Mutating a nanobody against a DUF1330 domain-containing protein

The target is a DUF1330 domain-containing protein from Roseobacteraceae: MTAFVIFQEDIHDPIAFETYKNMSPASIKKYGGQFVVRGGQIDVLEGDFAHERVVVIAFPDRSAAHGWYNSVDYAEAKDLRKSISSGAAIVVATLS

The starting nanobody, numbered sequentially along its chain, is: EVQLVESGGGLVQAGGSLRLSCVASGITLGRYRSAWYRQPPGNERDWVATIGRSYRSYADSVKGRFTVSRDNAKNTLYLQMNSLEPEDTATYYCWDYYFEIWGQGTLVTVSS

In silico complex, binder last:
């Protein structure tokens, strides 16, 4: 079952974050992931949504998503992202 | 033409304050992230502060002393710098995320 990794992020150092953006696609592709949303414009329909950037990545299943997130292939990019941005990352299953 | 112009730099004694301005033309700052960077003499540019739509963030070295803000009516980004230290001496640049452009910089010199 397809799974989505969803990032909700605030970027601290924007130039360093561009380096992260250039690093991350290779490991995502290796684990079968594909970007669905990569920082597109956010229109708030209701409530308060504080984060400025949303990323959605589709993986073949939850195992691939978790495997990618915890992999040595992603580790360097993950460390950079966490040092220069803040927010949340979740894995969400598709409709059953 | 898209342009960013920094001003407000100068010579100040340690413990003093300065307010830097960055006026934008050809772009609207309030829609996207804007940031301040600084380049100390003989060193690379370091990140200082970022302002987004709903958040502000600061480098550890300036947290509690510097405040970034934006006046959308004037299309101007500000950096309020308090409790200045000699280590804050640098050329300060504003940066626009969308166009990926820099201003010309404004020099801040903090004397001991």
């Amino acid at each position: 079952m397809t799974a989505f990794v969803i990032f909700q992020e605030d970027i601290h150092d924007p130039i360093a974050f561009e380096t992260y953006k250039n690093m991350s696609p290779a490991s995502i592709k290796k684990y079968g992931g594909q970007f669905v949303v990569r920082g597109g414009q956010i229109d708030v329909l209701e409530g308060d949504f504080a984060h400025e950037r949303v990323v959605v990545i589709a993986f073949p299943d939850r195992s691939a998503a978790h495997g990618w997130y915890n992999s040595v292939d992603y580790a360097e990019a993950k460390d950079l992202r966490k040092s220069i941005s803040s927010g949340a990352a979740i894995v969400v299953a598709t409709l059953s | 033409e898209v342009q960013l112009v920094e001003s407000g730099g100068g010579l100040v004694q340690a413990g003093g304050s300065l307010r830097l301005s960055c006026v934008a033309s050809g772009i609207t700052l309030g829609r996207y992230r804007s940031a301040w960077y600084r380049q100390p003499p003989g060193n690379e540019r370091d990140w200082v502060a970022t302002i987004g739509r709903s958040y502000r963030s600061y480098a550890d070295s300036v947290k509690g002393r510097f405040t970034v803000s934006r006046d959308n009516a004037k299309n101007t980004l500000y950096l309020q710098m308090n409790s200045l230290e000699p280590e804050d001496t640098a050329t300060y640049y504003c940066w626009d995320y969308y166009f990926e452009i820099w201003g010309q910089g404004t020099l801040v010199t903090v004397s001991s």

All structures and binding outcomes here are computational predictions, and none has been measured.

1. Problem: In CDR2, binder Y55 lies against target D10, I11 and E52, hydrogen bonding to E52 and the I11 backbone. What follows from Y to P at position 55? Solution: The variant ranks lower, so the starting design remains the parent, the best so far. No reliable binding pose emerges. Proline probably cannot replace the aromatic ring and hydroxyl, and may distort the loop.

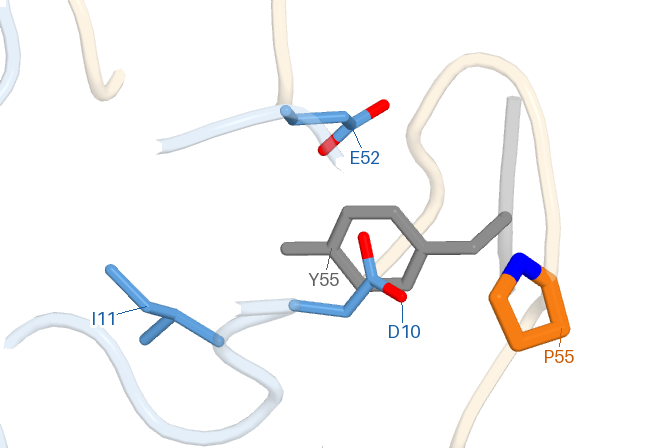
Y to P at position 55, with the old side chain gray, the new one orange and target D10, I11 and E52 blue. In every panel, a dashed line is a polar contact in that particular model; the text follows the consensus of the predictions, so the two can differ.

2. Problem: In the same loop, binder G52 grazes target E52, and binder S54 hydrogen bonds to the target A50 backbone. What about G to L at position 52 with S to Y at position 54? Solution: Predicted affinity is lower, and the parent stays. The pose is uncertain, so crowding by either larger side chain is only a guess.

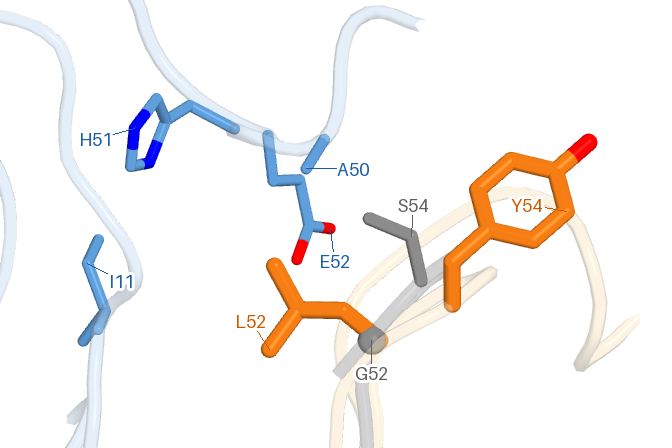
G to L at position 52 and S to Y at position 54, overlaid on the parent's pose near target I11, A50, H51 and E52.

3. Problem: In CDR1, binder R33 rests on target I11 and forms a salt bridge with target E52. How does R to W at position 33 fare? Solution: The mutation is computed to be unfavorable and is dropped. The complex cannot be modelled reliably, but a rigid, neutral ring is plausibly a poor substitute for a flexible, positive side chain beside an acid.

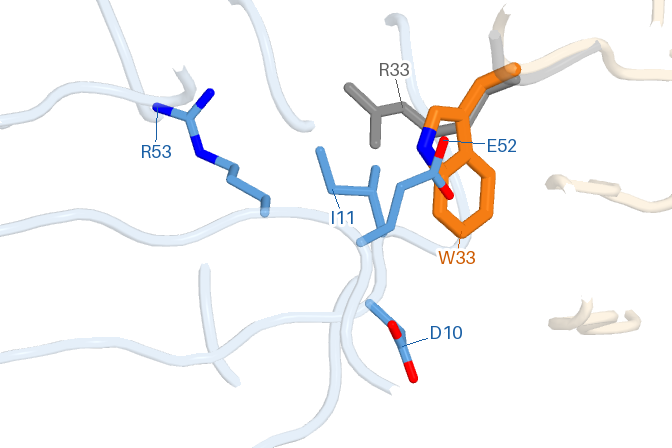
R to W at position 33, overlaid on the parent's pose near target D10, I11, E52 and R53.

4. Problem: Binder R53 skims target I42, H51 and E52, binder S54 bonds to the target A50 backbone, and binder S57 touches target H12. What comes of R to F at position 53, S to V at position 54 and S to N at position 57? Solution: This design ranks lower and is set aside. With three mutations and no trustworthy pose, the cause stays open.

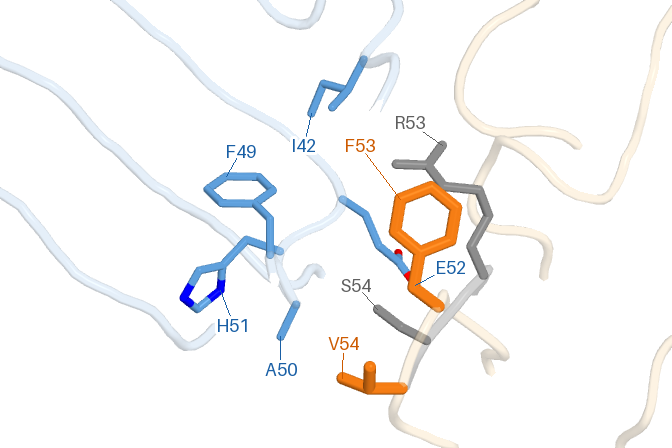
R to F at position 53 and S to V at position 54, with target I42, F49, A50, H51 and E52.

5. Problem: Binder S54 bonds to the target A50 backbone, while binder Y98 in CDR3 makes no lasting contact. What do S to R at position 54 and Y to S at position 98 do? Solution: The pair ranks higher and becomes the parent. Binder R54 forms a salt bridge with target D48, while binder Y97 loses its hydrogen bond to target E18. The new charge pair may help, though this round isolates neither mutation.

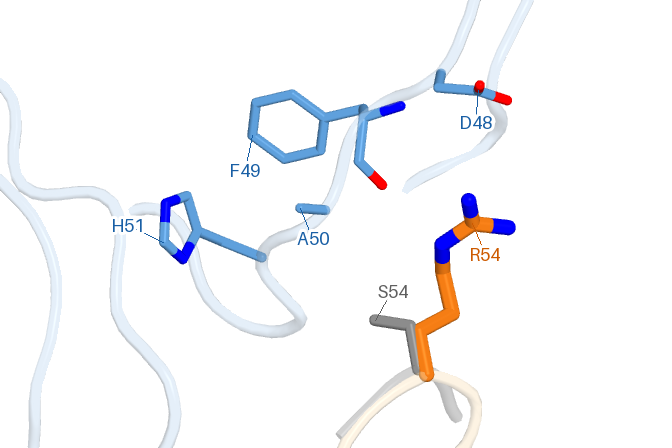
S to R at position 54, with target D48, F49, A50 and H51.

6. Problem: Neither binder R56 nor binder Y97 consistently touches the target in this parent. Do R to T at position 56 and Y to D at position 97 matter? Solution: Predicted affinity is higher, and both carry forward. Neither new residue makes a steady contact, and the bridge from binder R54 to target D48 disappears, so the contacts do not explain the gain.

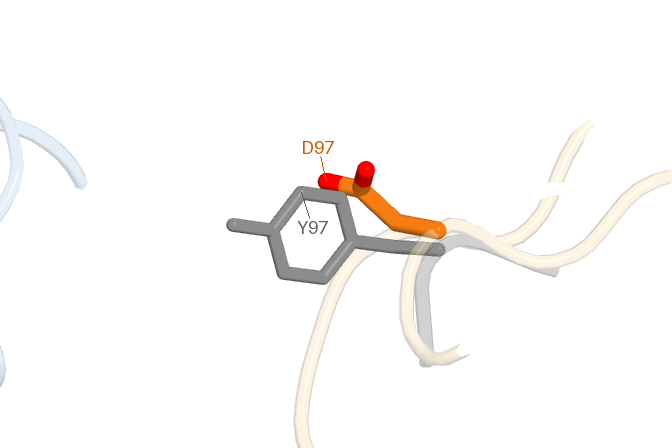
Y to D at position 97, with no target residue near enough to draw.

7. Problem: Binder T50 in CDR2 hydrogen bonds to the target H12 backbone. What is the effect of T to S at position 50? Solution: It ranks lower, and threonine stays. Serine keeps the bond, and binder R54 even regains its bridge to target D48. Threonine's methyl group may help fill space or orient the hydroxyl.

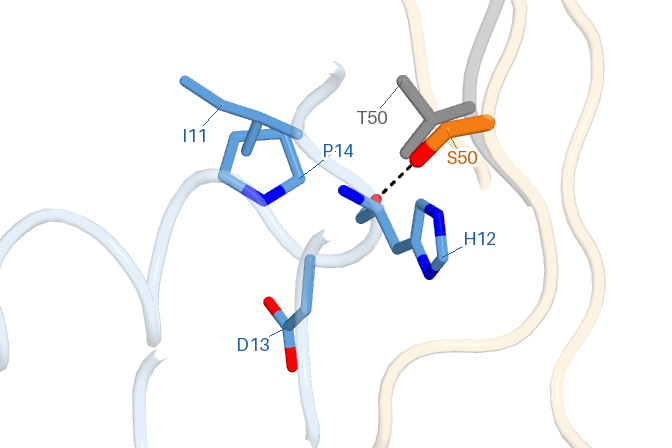
T to S at position 50, with target I11, H12, D13 and P14.

8. Problem: Binder R33 touches target I11, while binder Y55 covers target D10, I11 and E52 and bonds to the I11 backbone. What happens with R to G at position 33 and Y to D at position 55? Solution: Predicted affinity is far lower, and the parent stands. Binder G33 loses contact, and binder D55 sits near the similarly negative target D10. Lost packing and repulsion likely outweigh the contacts binder R54 gains with target D48 and A50.

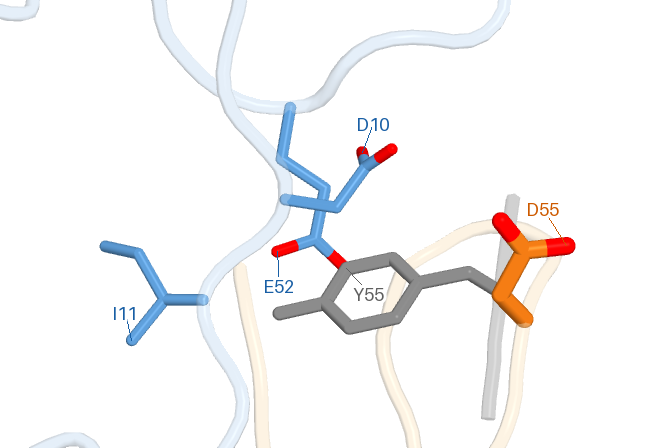
Y to D at position 55, with target D10, I11 and E52.

9. Problem: Binder R54 now only brushes target V44 and F49 through E52. What does the reversal, R to S at position 54, bring? Solution: The ranking is essentially unchanged, and the parent keeps arginine. Serine hydrogen bonds to the target A50 backbone and, through its own backbone, to target E52. The two residues seem to offer comparable ways of meeting this surface.

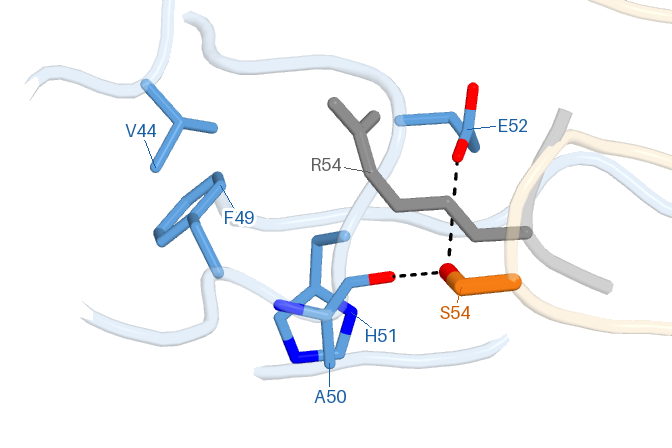
R to S at position 54, with target V44, F49, A50, H51 and E52.

10. Problem: Binder Y32 in CDR1 has no stable contact with the target. Does Y to R at position 32 change anything? Solution: Predicted affinity is about level, and tyrosine stays. The arginine only grazes target E52, probably too loosely for their opposite charges to count.

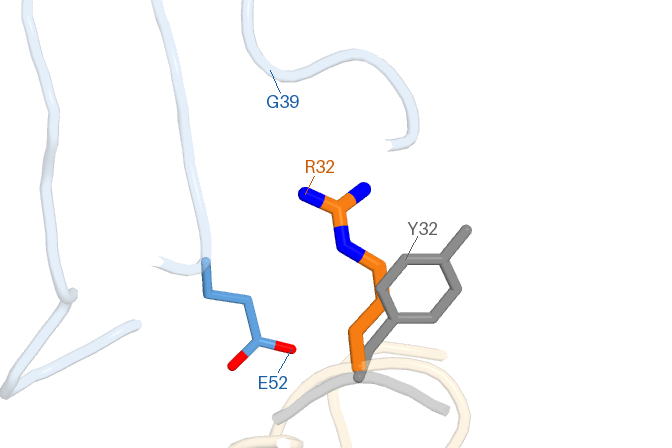
Y to R at position 32, with target G39 and E52.

11. Problem: Binder R33 touches target I11, binder T50 bonds to the target H12 backbone, and binder E100 sits near another acid, target E18. How do R to Q at position 33, T to G at position 50 and E to G at position 100 combine? Solution: They are computed to be strongly unfavorable and are discarded. Binder Q33 contacts target I11 and P14 and bonds to the I11 backbone, while binder G100 makes no steady contact. Binder G50 lacks the bond to target H12, and binder Y55 loses its packing against target I11. These losses may outweigh the relief of repulsion.

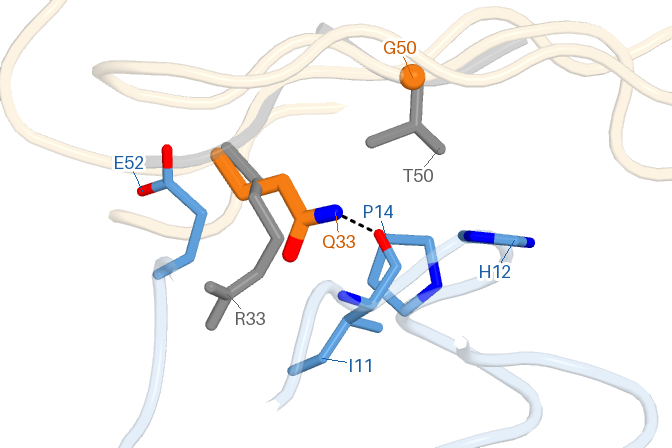
R to Q at position 33 and T to G at position 50, with target I11, H12, P14 and E52.

12. Problem: Binder G52 just reaches target E52, and binder S57 rests on target H12. Where do G to K at position 52 and S to L at position 57 lead? Solution: The variant ranks far lower and is dropped. No dependable pose is found. Both designs that replace this glycine lose ground, suggesting little room there, but each carries a second mutation.

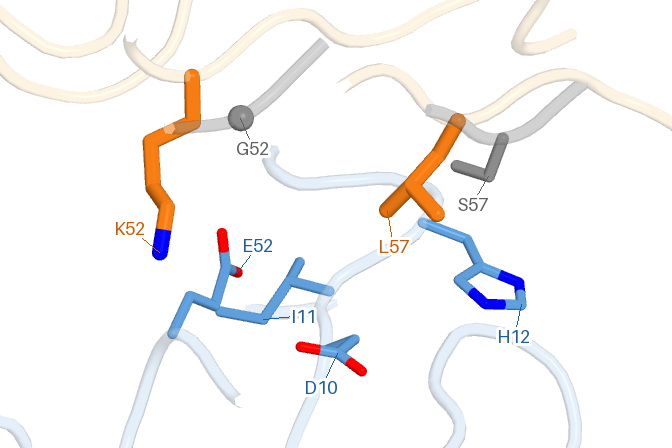
G to K at position 52 and S to L at position 57, with target D10, I11, H12 and E52.

13. Problem: Binder S34 in CDR1 makes no regular target contact. What of S to Q at position 34? Solution: It is computed to be favorable and joins the parent. Glutamine makes no regular contact either, but binder D97 now rests against target P14. The benefit is presumably indirect, perhaps through the positioning of CDR3.

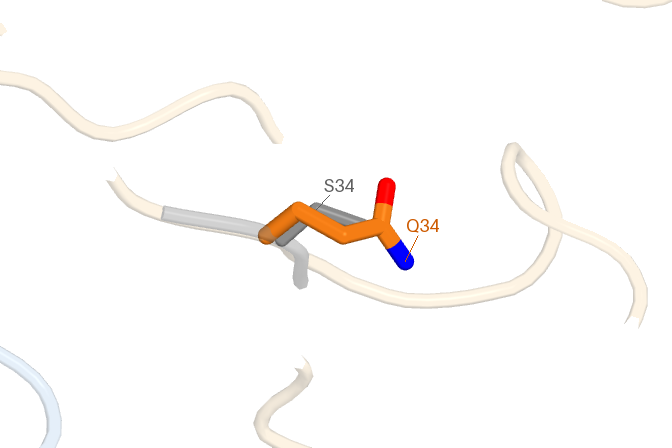
S to Q at position 34, with no target residue near enough to draw.

14. Problem: In this parent, binder R53 and R54 both hydrogen bond through their backbones to target E52, and form salt bridges with target E52 and D48, respectively. Binder S57 touches target H12. What results from R to I at position 53, R to F at position 54 and S to M at position 57? Solution: Predicted affinity is lower, so the parent remains. Isoleucine keeps its backbone bond and methionine meets target H12, but phenylalanine only skims target F49, A50 and H51. Losing the salt bridges is a likely cost.

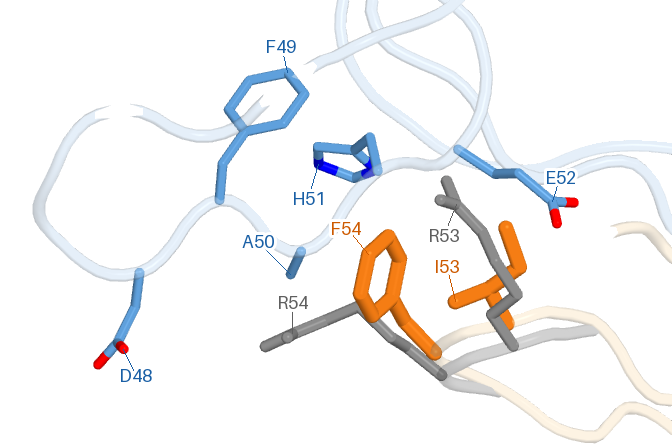
R to I at position 53 and R to F at position 54, with target D48 through E52.

15. Problem: Binder D97 touches target P14, and both it and binder E100 lie near the negative target E18. How do D to Y at position 97 and E to R at position 100 perform? Solution: The design ranks far lower and is not kept. Binder Y97 contacts target P14 and E18 and hydrogen bonds to target E18 and K21. Binder R100 bridges to target E18 but approaches the positive target K21. That repulsion may contribute, yet the contacts hardly explain so large a loss.

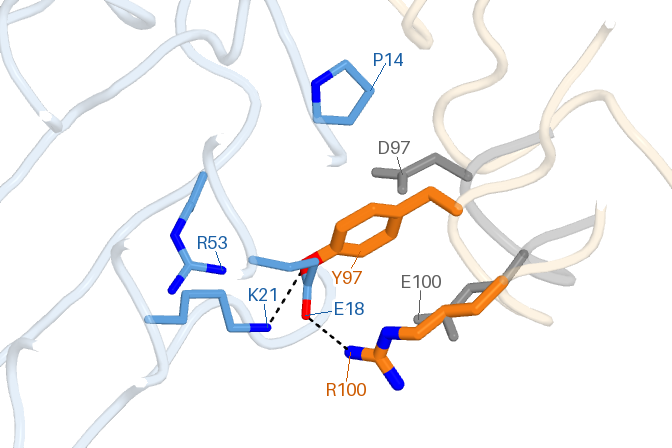
D to Y at position 97 and E to R at position 100, with target P14, E18, K21 and R53.

16. Problem: Binder S57 touches target H12, binder F99 has no lasting contact, and binder E100 lies near target E18. What about S to Y at position 57, F to A at position 99 and E to K at position 100? Solution: The combination ranks higher and becomes the parent. Binder Y57 spans target D10 and H12, binder K100 forms a salt bridge with target E18, and binder A99 stays out of contact. Binder Y55 shifts from target D10 and I11 to A50. Charge pairing and the added ring may both help, but their effects are not separated.

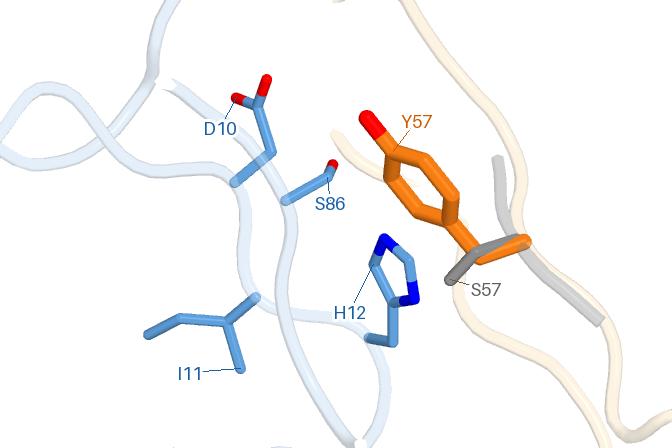
S to Y at position 57, with target D10, I11, H12 and S86.

17. Problem: Binder Y32 has no firm contact, while binder T50 bonds to the target H12 backbone. What follows from Y to Q at position 32 and T to Y at position 50? Solution: Predicted affinity is far lower, and the parent holds. Binder Q32 remains out of contact. Binder Y50 lies on target H12 and P14 and bonds to target E52, and binder Y57 gains a bond to target D10. However, binder R33 loses target I11 and E52, and binder W95 loses target P14. The bulky ring appears to displace its neighbors.

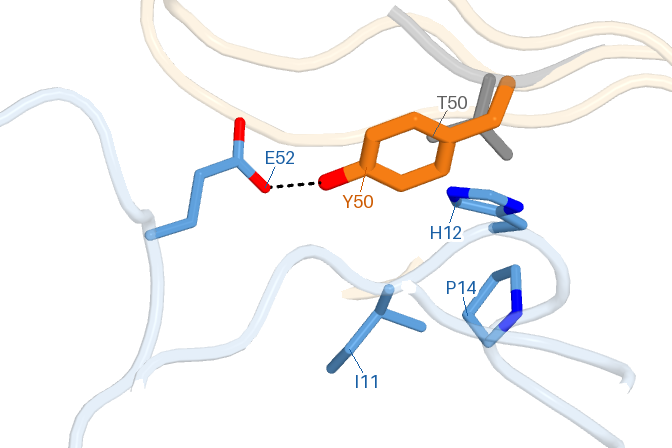
T to Y at position 50, with target I11, H12, P14 and E52.

The best design comes from round 16 and ranks far higher than the start, with a confidently predicted interface. It carries Q34, R54, T56, Y57, D97, S98, A99 and K100: EVQLVESGGGLVQAGGSLRLSCVASGITLGRYRQAWYRQPPGNERDWVATIGRRYTYYADSVKGRFTVSRDNAKNTLYLQMNSLEPEDTATYYCWDDSAKIWGQGTLVTVSS

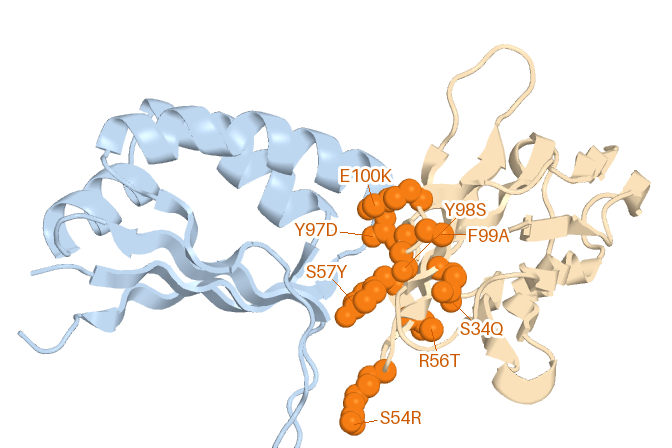
The final complex, with the target pale blue, the binder pale orange and side chains that differ from the start as orange spheres.

The predictions favor a binder that grips the target from D10 to I15. Binder A35, W95 and W102 supply nonpolar surface for target P14 and I15, while framework Y37 and W47 add packing and hydrogen bonds around target H12 and D13, though no round tests these five. Binder position 50 prefers threonine, even over serine.

Around this core, the favored design meets target acids with long, positive side chains: binder R33 for target E52, binder K100 for target E18, and binder R54 for target D48, although serine does about as well at 54. It also has tyrosines at binder positions 55 and 57, and glutamine at 34 as apparent indirect support. The predictions argue against replacing binder R33 or Y55 and, less certainly, against bulk at 50 or 52, an acid at 55, hydrophobic pairs at 53 and 54, and Y97 combined with R100.